# Fitting a minibinder to a cytochrome c family protein

How can one small protein cover exposed aromatic and methionine side chains, satisfy the backbone of an open strand edge, and accommodate nearby charges? This site on a mono/diheme cytochrome c family protein from Alphaproteobacteria poses all these problems together.

Target sequence: MHTAMKYAAFVSFLCPLLHSIPSAAADEAVERGKYLATIGGCNDCHTPGYFFGKPDMGRVLGGSDVGFQTPAGTFVGPNLTPDDETGLGKWTNEEIVTAIRTGVKPDGRMLADIMPWRGLSHLTDQDAAAIAAYLKSLPPVKNKVPGPLGAGEKPQFPVLTMVMPQ

Starting binder, 65 residues: SPIEIKITNLKDPEKLKNFLKSKKVLKEEFGIILHVDGDDDDDDDGNESLVFPIIMIVIRYYLFQ

Here is the predicted structure of the unmutated complex.
Amino acid sequence: MHTAMKYAAFVSFLCPLLHSIPSAAADEAVERGKYLATIGGCNDCHTPGYFFGKPDMGRVLGGSDVGFQTPAGTFVGPNLTPDDETGLGKWTNEEIVTAIRTGVKPDGRMLADIMPWRGLSHLTDQDAAAIAAYLKSLPPVKNKVPGPLGAGEKPQFPVLTMVMPQ
Amino acid sequence: SPIEIKITNLKDPEKLKNFLKSKKVLKEEFGIILHVDGDDDDDDDGNESLVFPIIMIVIRYYLFQ
């Protein structure tokens, strides 16, 4: 009577169930990152159409269609999608986290001050990683935004200029 | 003095129309002046479609400048 063979079969069938757990945890991180990016206002400056009453939900975080002219220069919210050429496709998750929490890009240059990395520096490690996971999960959008321009350079693309009260 | 927001180099007429829809409400309710560089015409019909996004960006600029 082959009672011992039933033990081996049960052990083998339990192993495949363990491989499913990491996918559910990854989906939760992406959903958390989407929530954080949404309430953090990333779409304001990184999604086309936001300032023109029709956000382009087919190109979420695919780079703004308007620049912000400041005394320090003119800046357009870049493409945050995982497109290799025009977005963050070649950035690691760690490089994305470093940029949003410290303002330091992979090339050693700083993000513009209008990008609120100082506020985002208060994110927990887990929440910063969740945002990076969300950005990496987006459909790639091929879009190279113009700029940045230095102070005094004349933009040839649409820009918003804000004059604060004295 | 009021907060002024100016758009320049916008060639798309539909985007320009949409940007200007909120001009009257933003001025009267929030003291925010929208205009196109070199254009002083006021033909806004008082539509409120862009009021919330513009206010949120003004708040973010004010807080982060």
């Amino acid at each position: 009577m082959h009672t011992a063979m039933k033990y081996a079969a049960f052990v083998s069938f339990l192993c495949p169930l363990l491989h499913s757990i990491p996918s559910a945890a990854a989906d939760e991180a992406v959903e958390r990152g989407k929530y954080l990016a949404t309430i953090g206002g990333c779409n304001d400056c990184h999604t086309p159409g936001y300032f023109f009453g029709k956000p382009d939900m087919g190109r979420v975080l695919g780079g703004s269609d308007v620049g912000f002219q400041t005394p320090a220069g003119t800046f357009v919210g870049p493409n945050l999608t995982p497109d290799d050429e025009t977005g963050l496709g070649k950035w690691t998750n760690e490089e994305i986290v470093t940029a949003i929490r410290t303002g330091v890009k992979p090339d050693g240059r700083m993000l513009a001050d209008i990008m609120p990395w100082r506020g985002l520096s208060h994110l927990t490690d887990q929440d910063a990683a969740a945002i990076a996971a969300y950005l990496k999960s987006l459909p790639p959008v091929k879009n190279k935004v113009p700029g940045p321009l230095g102070a005094g350079e004349k933009p040839q693309f649409p820009v918003l200029t804000m004059v604060m009260p004295q | 003095s009021p907060i002024e927001i100016k758009i320049t180099n916008l060639k798309d007429p539909e985007k320009l129309k949409n940007f200007l829809k909120s001009k009257k409400v933003l001025k009267e309710e929030f003291g925010i002046i929208l205009h196109v560089d070199g254009d002083d015409d006021d033909d806004d019909d008082g539509n409120e479609s862009l009021v919330f996004p513009i206010i949120m960006i003004v708040i973010r600029y004010y807080l982060f400048q």

Every structure and binding effect here comes from computation, not measurement. Each mutant is made from, and compared with, the working design, meaning the best one so far. Residues belong to the binder unless identified as the target's.

## The second helix and the loops

Does L50F/Y61F make the binder attach better? Loop residue L50 rests against target F51, F52 and G53, and Y61, in the second helix, against target I114 and M162.

No, predicted attachment is about as before. F50 retains only target G53, while F61 meets target T70 and M162. Neither the leucine's aromatic contacts nor the tyrosine's hydroxyl seems essential here.

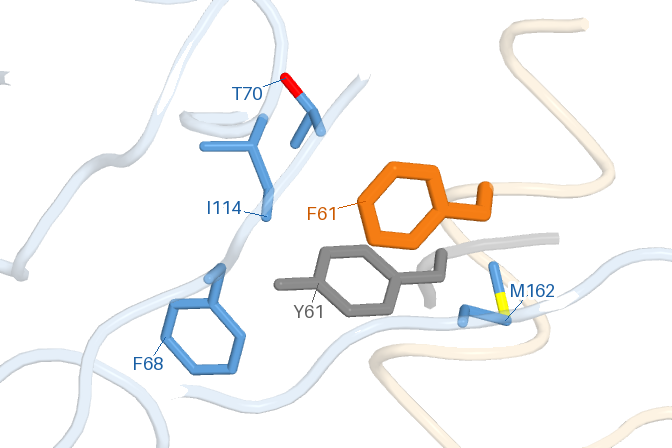
Y61F, with the old side chain gray, the new one orange, and target F68, T70, I114 and M162 blue. These views use one predicted model apiece and draw its polar contacts as dashes; the description keeps to bonds found in a majority of the models.

Does L10F/P53W hold the target more tightly? Loop residue L10 contacts target F52 and P158, and P53, in the second helix, lies against target Y50.

Seemingly not; its predicted grip loosens greatly. The mutant cannot be placed reliably, so its contacts are unknown. Either larger side chain might crowd the interface.

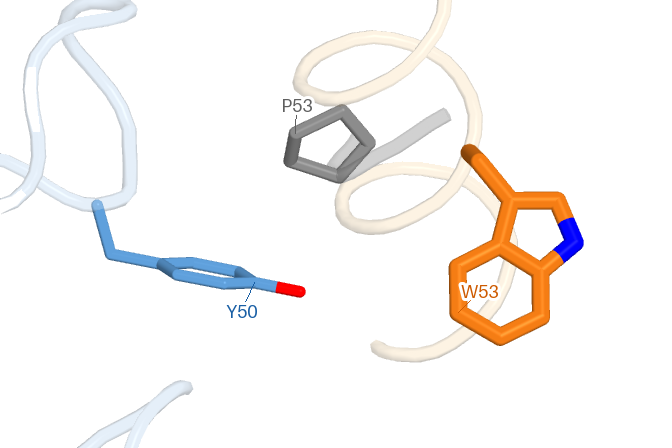
P53W, overlaid on the earlier design's pose, beside target Y50.

Would P53M/I57W be preferred over the working design? P53 touches target Y50, and I57, a helical turn along, touches target F51 and F68.

No, the working design is predicted to bind better. M53 adds target D44 and W57 adds target L160 and M162, but I3, L50 and R60 lose contacts. The extra bulk may shift the binder out of position.

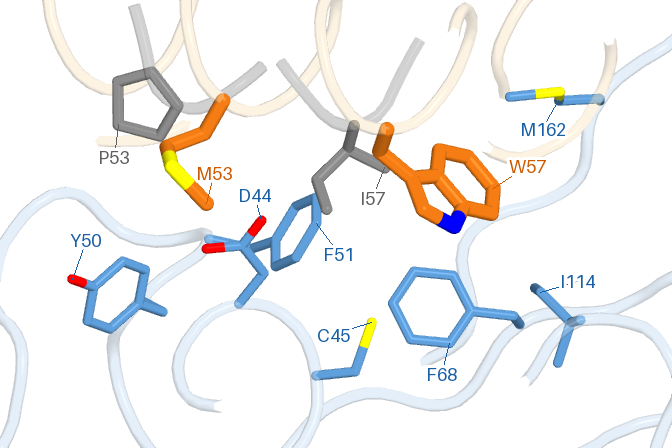
I57W and P53M among target D44, Y50, F51, F68 and M162.

## The pairing strand and its surroundings

Is N9L/K15N positive, negative or null for affinity? Loop residue N9 hydrogen-bonds to the backbone of target P155 and F157 and leans on the latter. K15, in the first helix, touches target F52 and forms a salt bridge with target D65.

Strongly negative, by prediction. No dependable arrangement emerges to inspect. Leucine cannot make side-chain hydrogen bonds and asparagine carries no charge, so either mutation could remove an anchor.

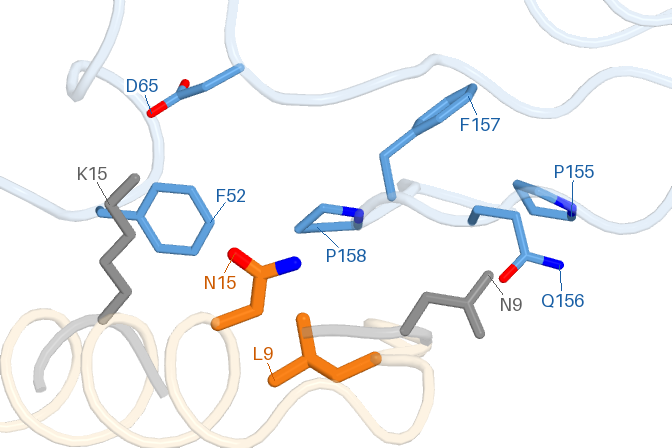
N9L and K15N with target F52, D65, P155 and F157.

Would I3W/K15I be expected to raise or lower binding? Strand residue I3 sits against target M162 and P165, while K15 meets target F52 and D65.

Lower it, most likely. W3 contacts target M164 and P165, and I15 keeps target F52 without the salt bridge. N18 also loses its hydrogen bond to target F52. The lost charge may matter, though the tryptophan could share responsibility.

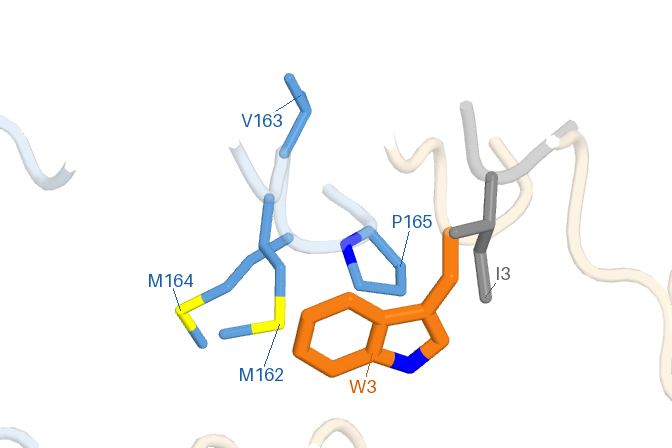
I3W beside target M162, V163, M164 and P165.

After E4I/M56L, does the binder attach better? E4 pairs backbone to backbone with target V163, and M56, in the second helix, has no lasting target contact.

No, modelled attachment is much the same. I4 preserves the pairing and L56 only grazes target D44. A backbone bond plausibly depends little on the side chain.

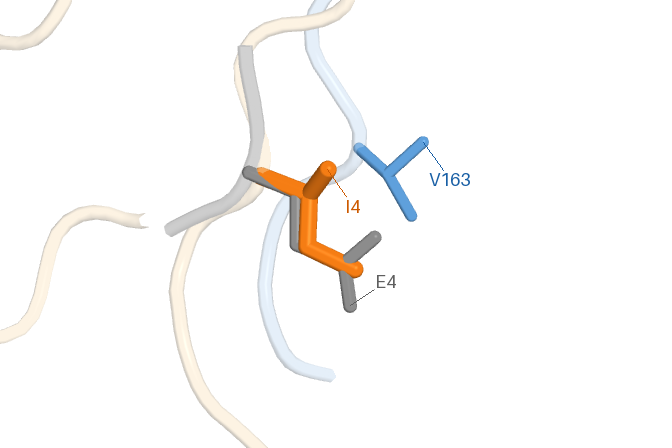
E4I next to target V163.

Does I5L/P53I grip more tightly? Strand residue I5 just brushes target L160, T161 and M162, while P53 rests on target Y50.

Seemingly not; the computed grip loosens. L5 settles against target L160 and M162, and I53 adds target F51, but I7 and F19 lose target L160 and I3 loses target M162. New packing may displace old, or proline may suit this early part of the helix.

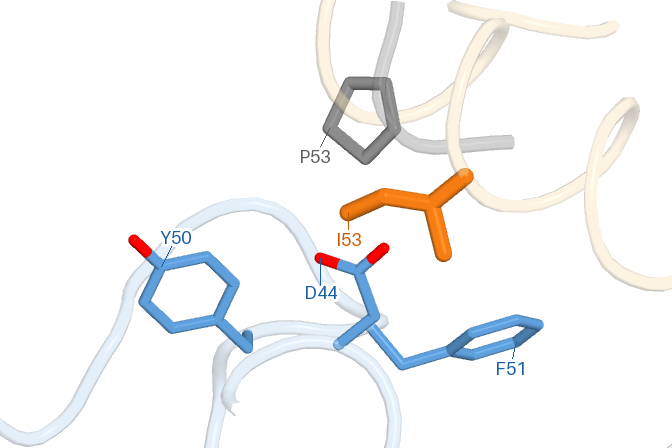
P53I with target D44, Y50 and F51.

Would K6F/L50H be the better choice for engaging the target? K6 pairs with the backbone of target T161, and L50 contacts target F51, F52 and G53.

No; neither design is predicted to bind better. F6 keeps the pairing and adds target V163, while H50 retains only target G53. The changes may offset each other, or both may matter little.

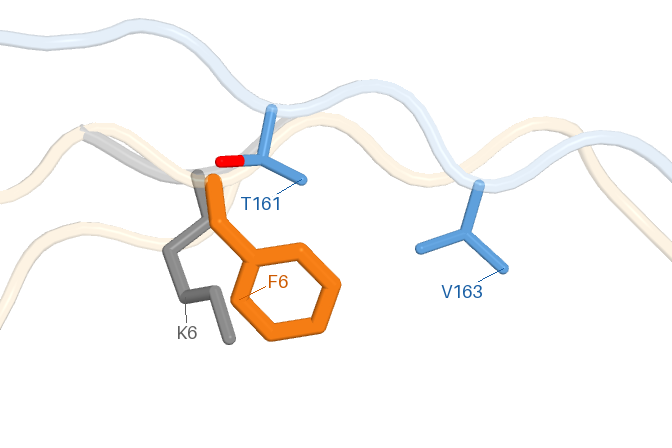
K6F alongside target T161 and V163.

## The helical faces and nearby charges

Does E4F/F64E rate as positive, negative or null for affinity? E4 pairs with target V163, and F64, near the second helix's end, lies on target P116.

Null, according to the prediction. F4 maintains the backbone bond, and E64 forms a salt bridge with target R118, which may compensate for the lost ring contact.

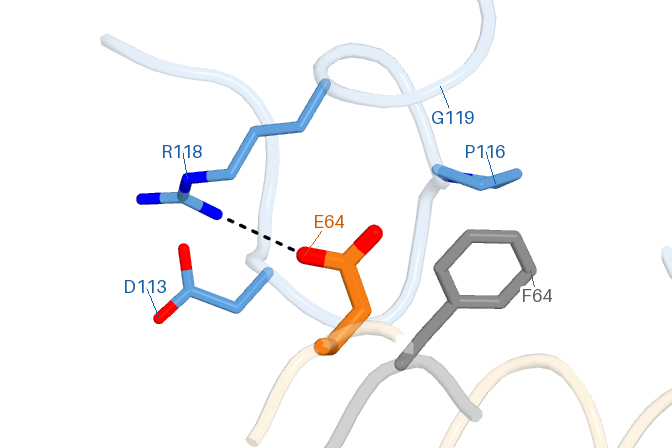
F64E near target D113, P116 and R118.

Should L50F/R60E raise or lower binding? L50 touches target F51, F52 and G53. R60, in the second helix, hydrogen-bonds to the backbone of target G40 and forms a salt bridge with target D44.

Neither; binding is expected to stay similar. F50 keeps only target G53, and E60 lies against target P116, which F64 no longer contacts. Tolerance of a charge reversal suggests that the arginine's polar bonds bring little net benefit.

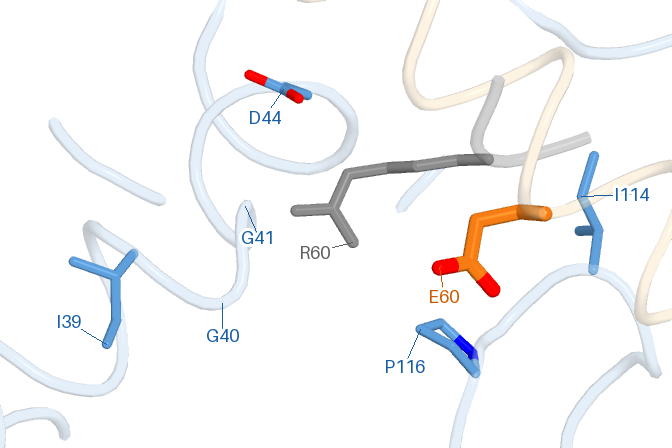
R60E among target G40, D44, I114 and P116.

Does N18Q/V58I improve attachment? N18, in the first helix, touches target F52 and hydrogen-bonds to its backbone, while V58, in the second, contacts target M162.

No, computed attachment is about as before. Q18 keeps the contact without the hydrogen bond, and I58 merely skims target M162 and M164. The lost interactions appear dispensable.

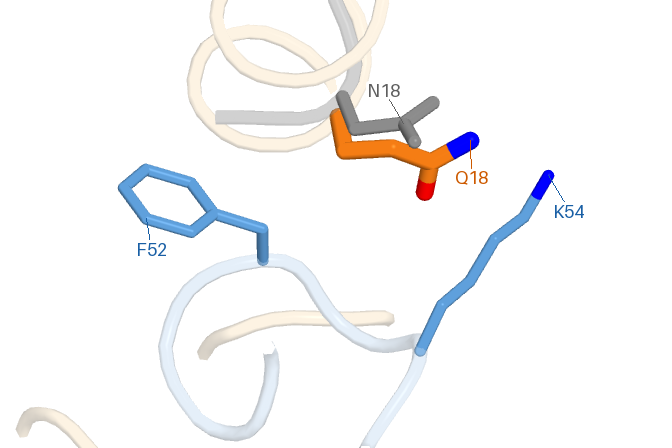
N18Q beside target F52 and K54.

Does T8S/R60F hold on more firmly? T8 pairs with the backbone of target V159, and R60 bonds to target G40 and D44.

Seemingly not; its modelled grip stays similar. S8 preserves the pairing, and F60 rests on target P116. Nonpolar contact may roughly replace whatever the arginine contributes.

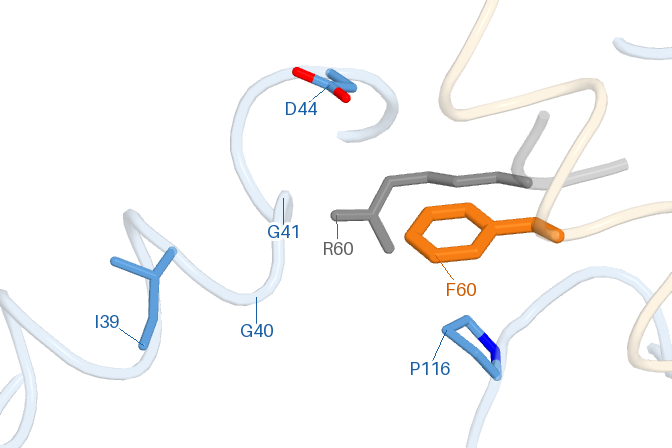
R60F with target G40, D44 and P116.

Would I7L/R60I be preferred over the working design? Strand residue I7 contacts target L160, while R60 makes its polar bonds to target G40 and D44.

Yes, it is predicted to bind better, and it replaces the starting binder as the working design. L7 reaches both target F52 and L160, and I60 and I57 now meet target I114. More continuous hydrophobic packing is a likely reason, though neither mutation is tested alone.

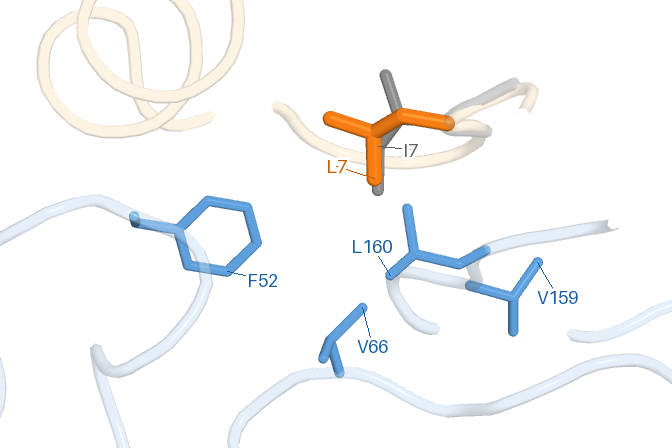
I7L among target F52, V66, V159 and L160.

Is M56R/F64I positive, negative or null for affinity? In the working design, M56 grazes target D44, and F64 lies against target D113, P116 and R118.

Positive, the prediction says, and both mutations carry forward. R56 touches target G41 and forms a salt bridge with target D44. I64 meets target T70, D113 and I114, and Y61 gains a hydrogen bond to the backbone of target Q69. Charge pairing, a better-seated helix end, or both may account for the gain.

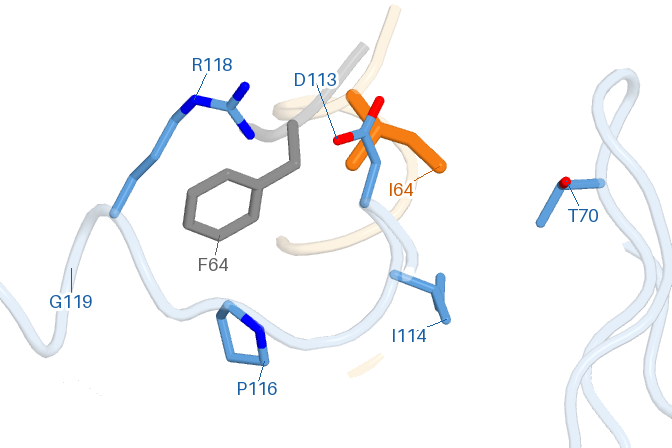
F64I with target T70, D113, I114, P116 and R118.

## The flanks of the interface

Would L50V/Y62L be expected to raise or lower binding? L50 now touches only target F51, and Y62, in the second helix, contacts target M162 and M164.

Raise it, by prediction, so both mutations join the working design. V50 meets target F51 and F52, while L62 keeps only target M162, and V58 and Q65 lose contacts. Smaller side chains may fit more easily, but the contacts do not clearly explain the gain.

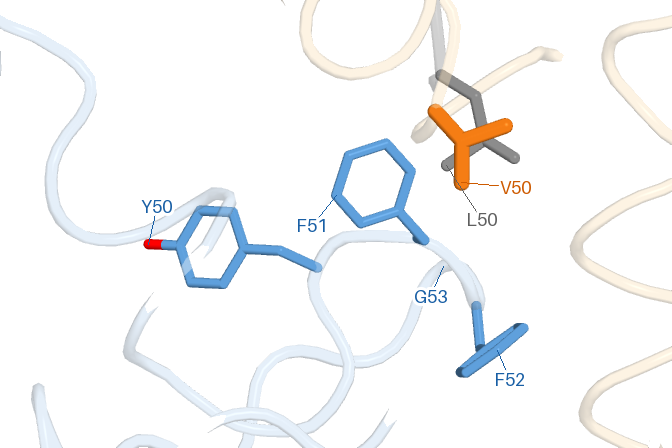
L50V beside target Y50, F51, F52 and G53.

After K6R/K17R, does the binder attach better? K6 pairs with the backbone of target T161, and K17, in the first helix, makes no persistent target contact.

No, predicted attachment is about as before, and the working design stays. R6 keeps the pairing and R17 remains unengaged, as seems reasonable for swaps that preserve charge.

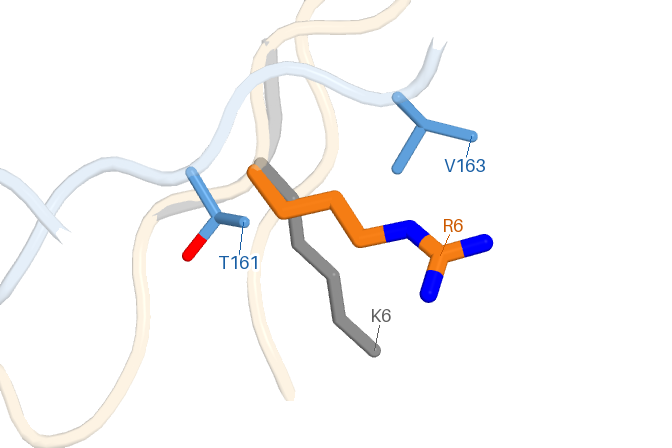
K6R next to target T161 and V163.

## The whole interface

The best design carries I7L/L50V/M56R/R60I/Y62L/F64I. It is predicted to bind far better than the start, with a confidently modelled interface.

Final sequence: SPIEIKLTNLKDPEKLKNFLKSKKVLKEEFGIILHVDGDDDDDDDGNESVVFPIIRIVIIYLLIQ

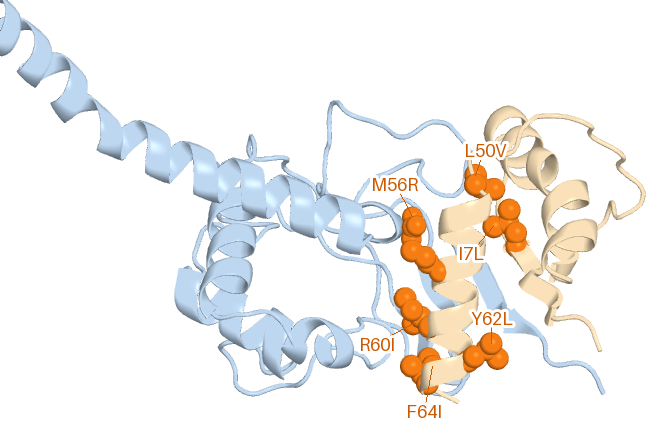
The final complex, with the target pale blue, the binder pale orange, and side chains that differ from the start as orange spheres.

Because mutations come in pairs, preferences at single positions are inferences. The predictions favor a strand whose positions 4, 6 and 8 pair with target V163, T161 and V159. These are backbone bonds, and they survive every substitution tried there.

Beside the strand, the favored design covers the target with nonpolar side chains: L7, L10 and V50 around target F52, I54 and I57 on target F51, I60 on target I114 and P116, and I3, I5 and L62 on target M162. Aliphatic I64 sits against target D113. Polar groups complete the fit, with N9 and Y61 bonding to the target's backbone, and positive K15 and R56 facing target D65 and D44, respectively. Position 60 does not appear to need a charge.

The predictions argue for keeping proline at 53 and lysine at 15, since every mutant replacing either fares worse. Leucine at 9 and large aromatics at 3, 10 and 57 appear in those same mutants and also deserve caution. Above all, the predictions disfavor new contacts that come at the cost of several established ones.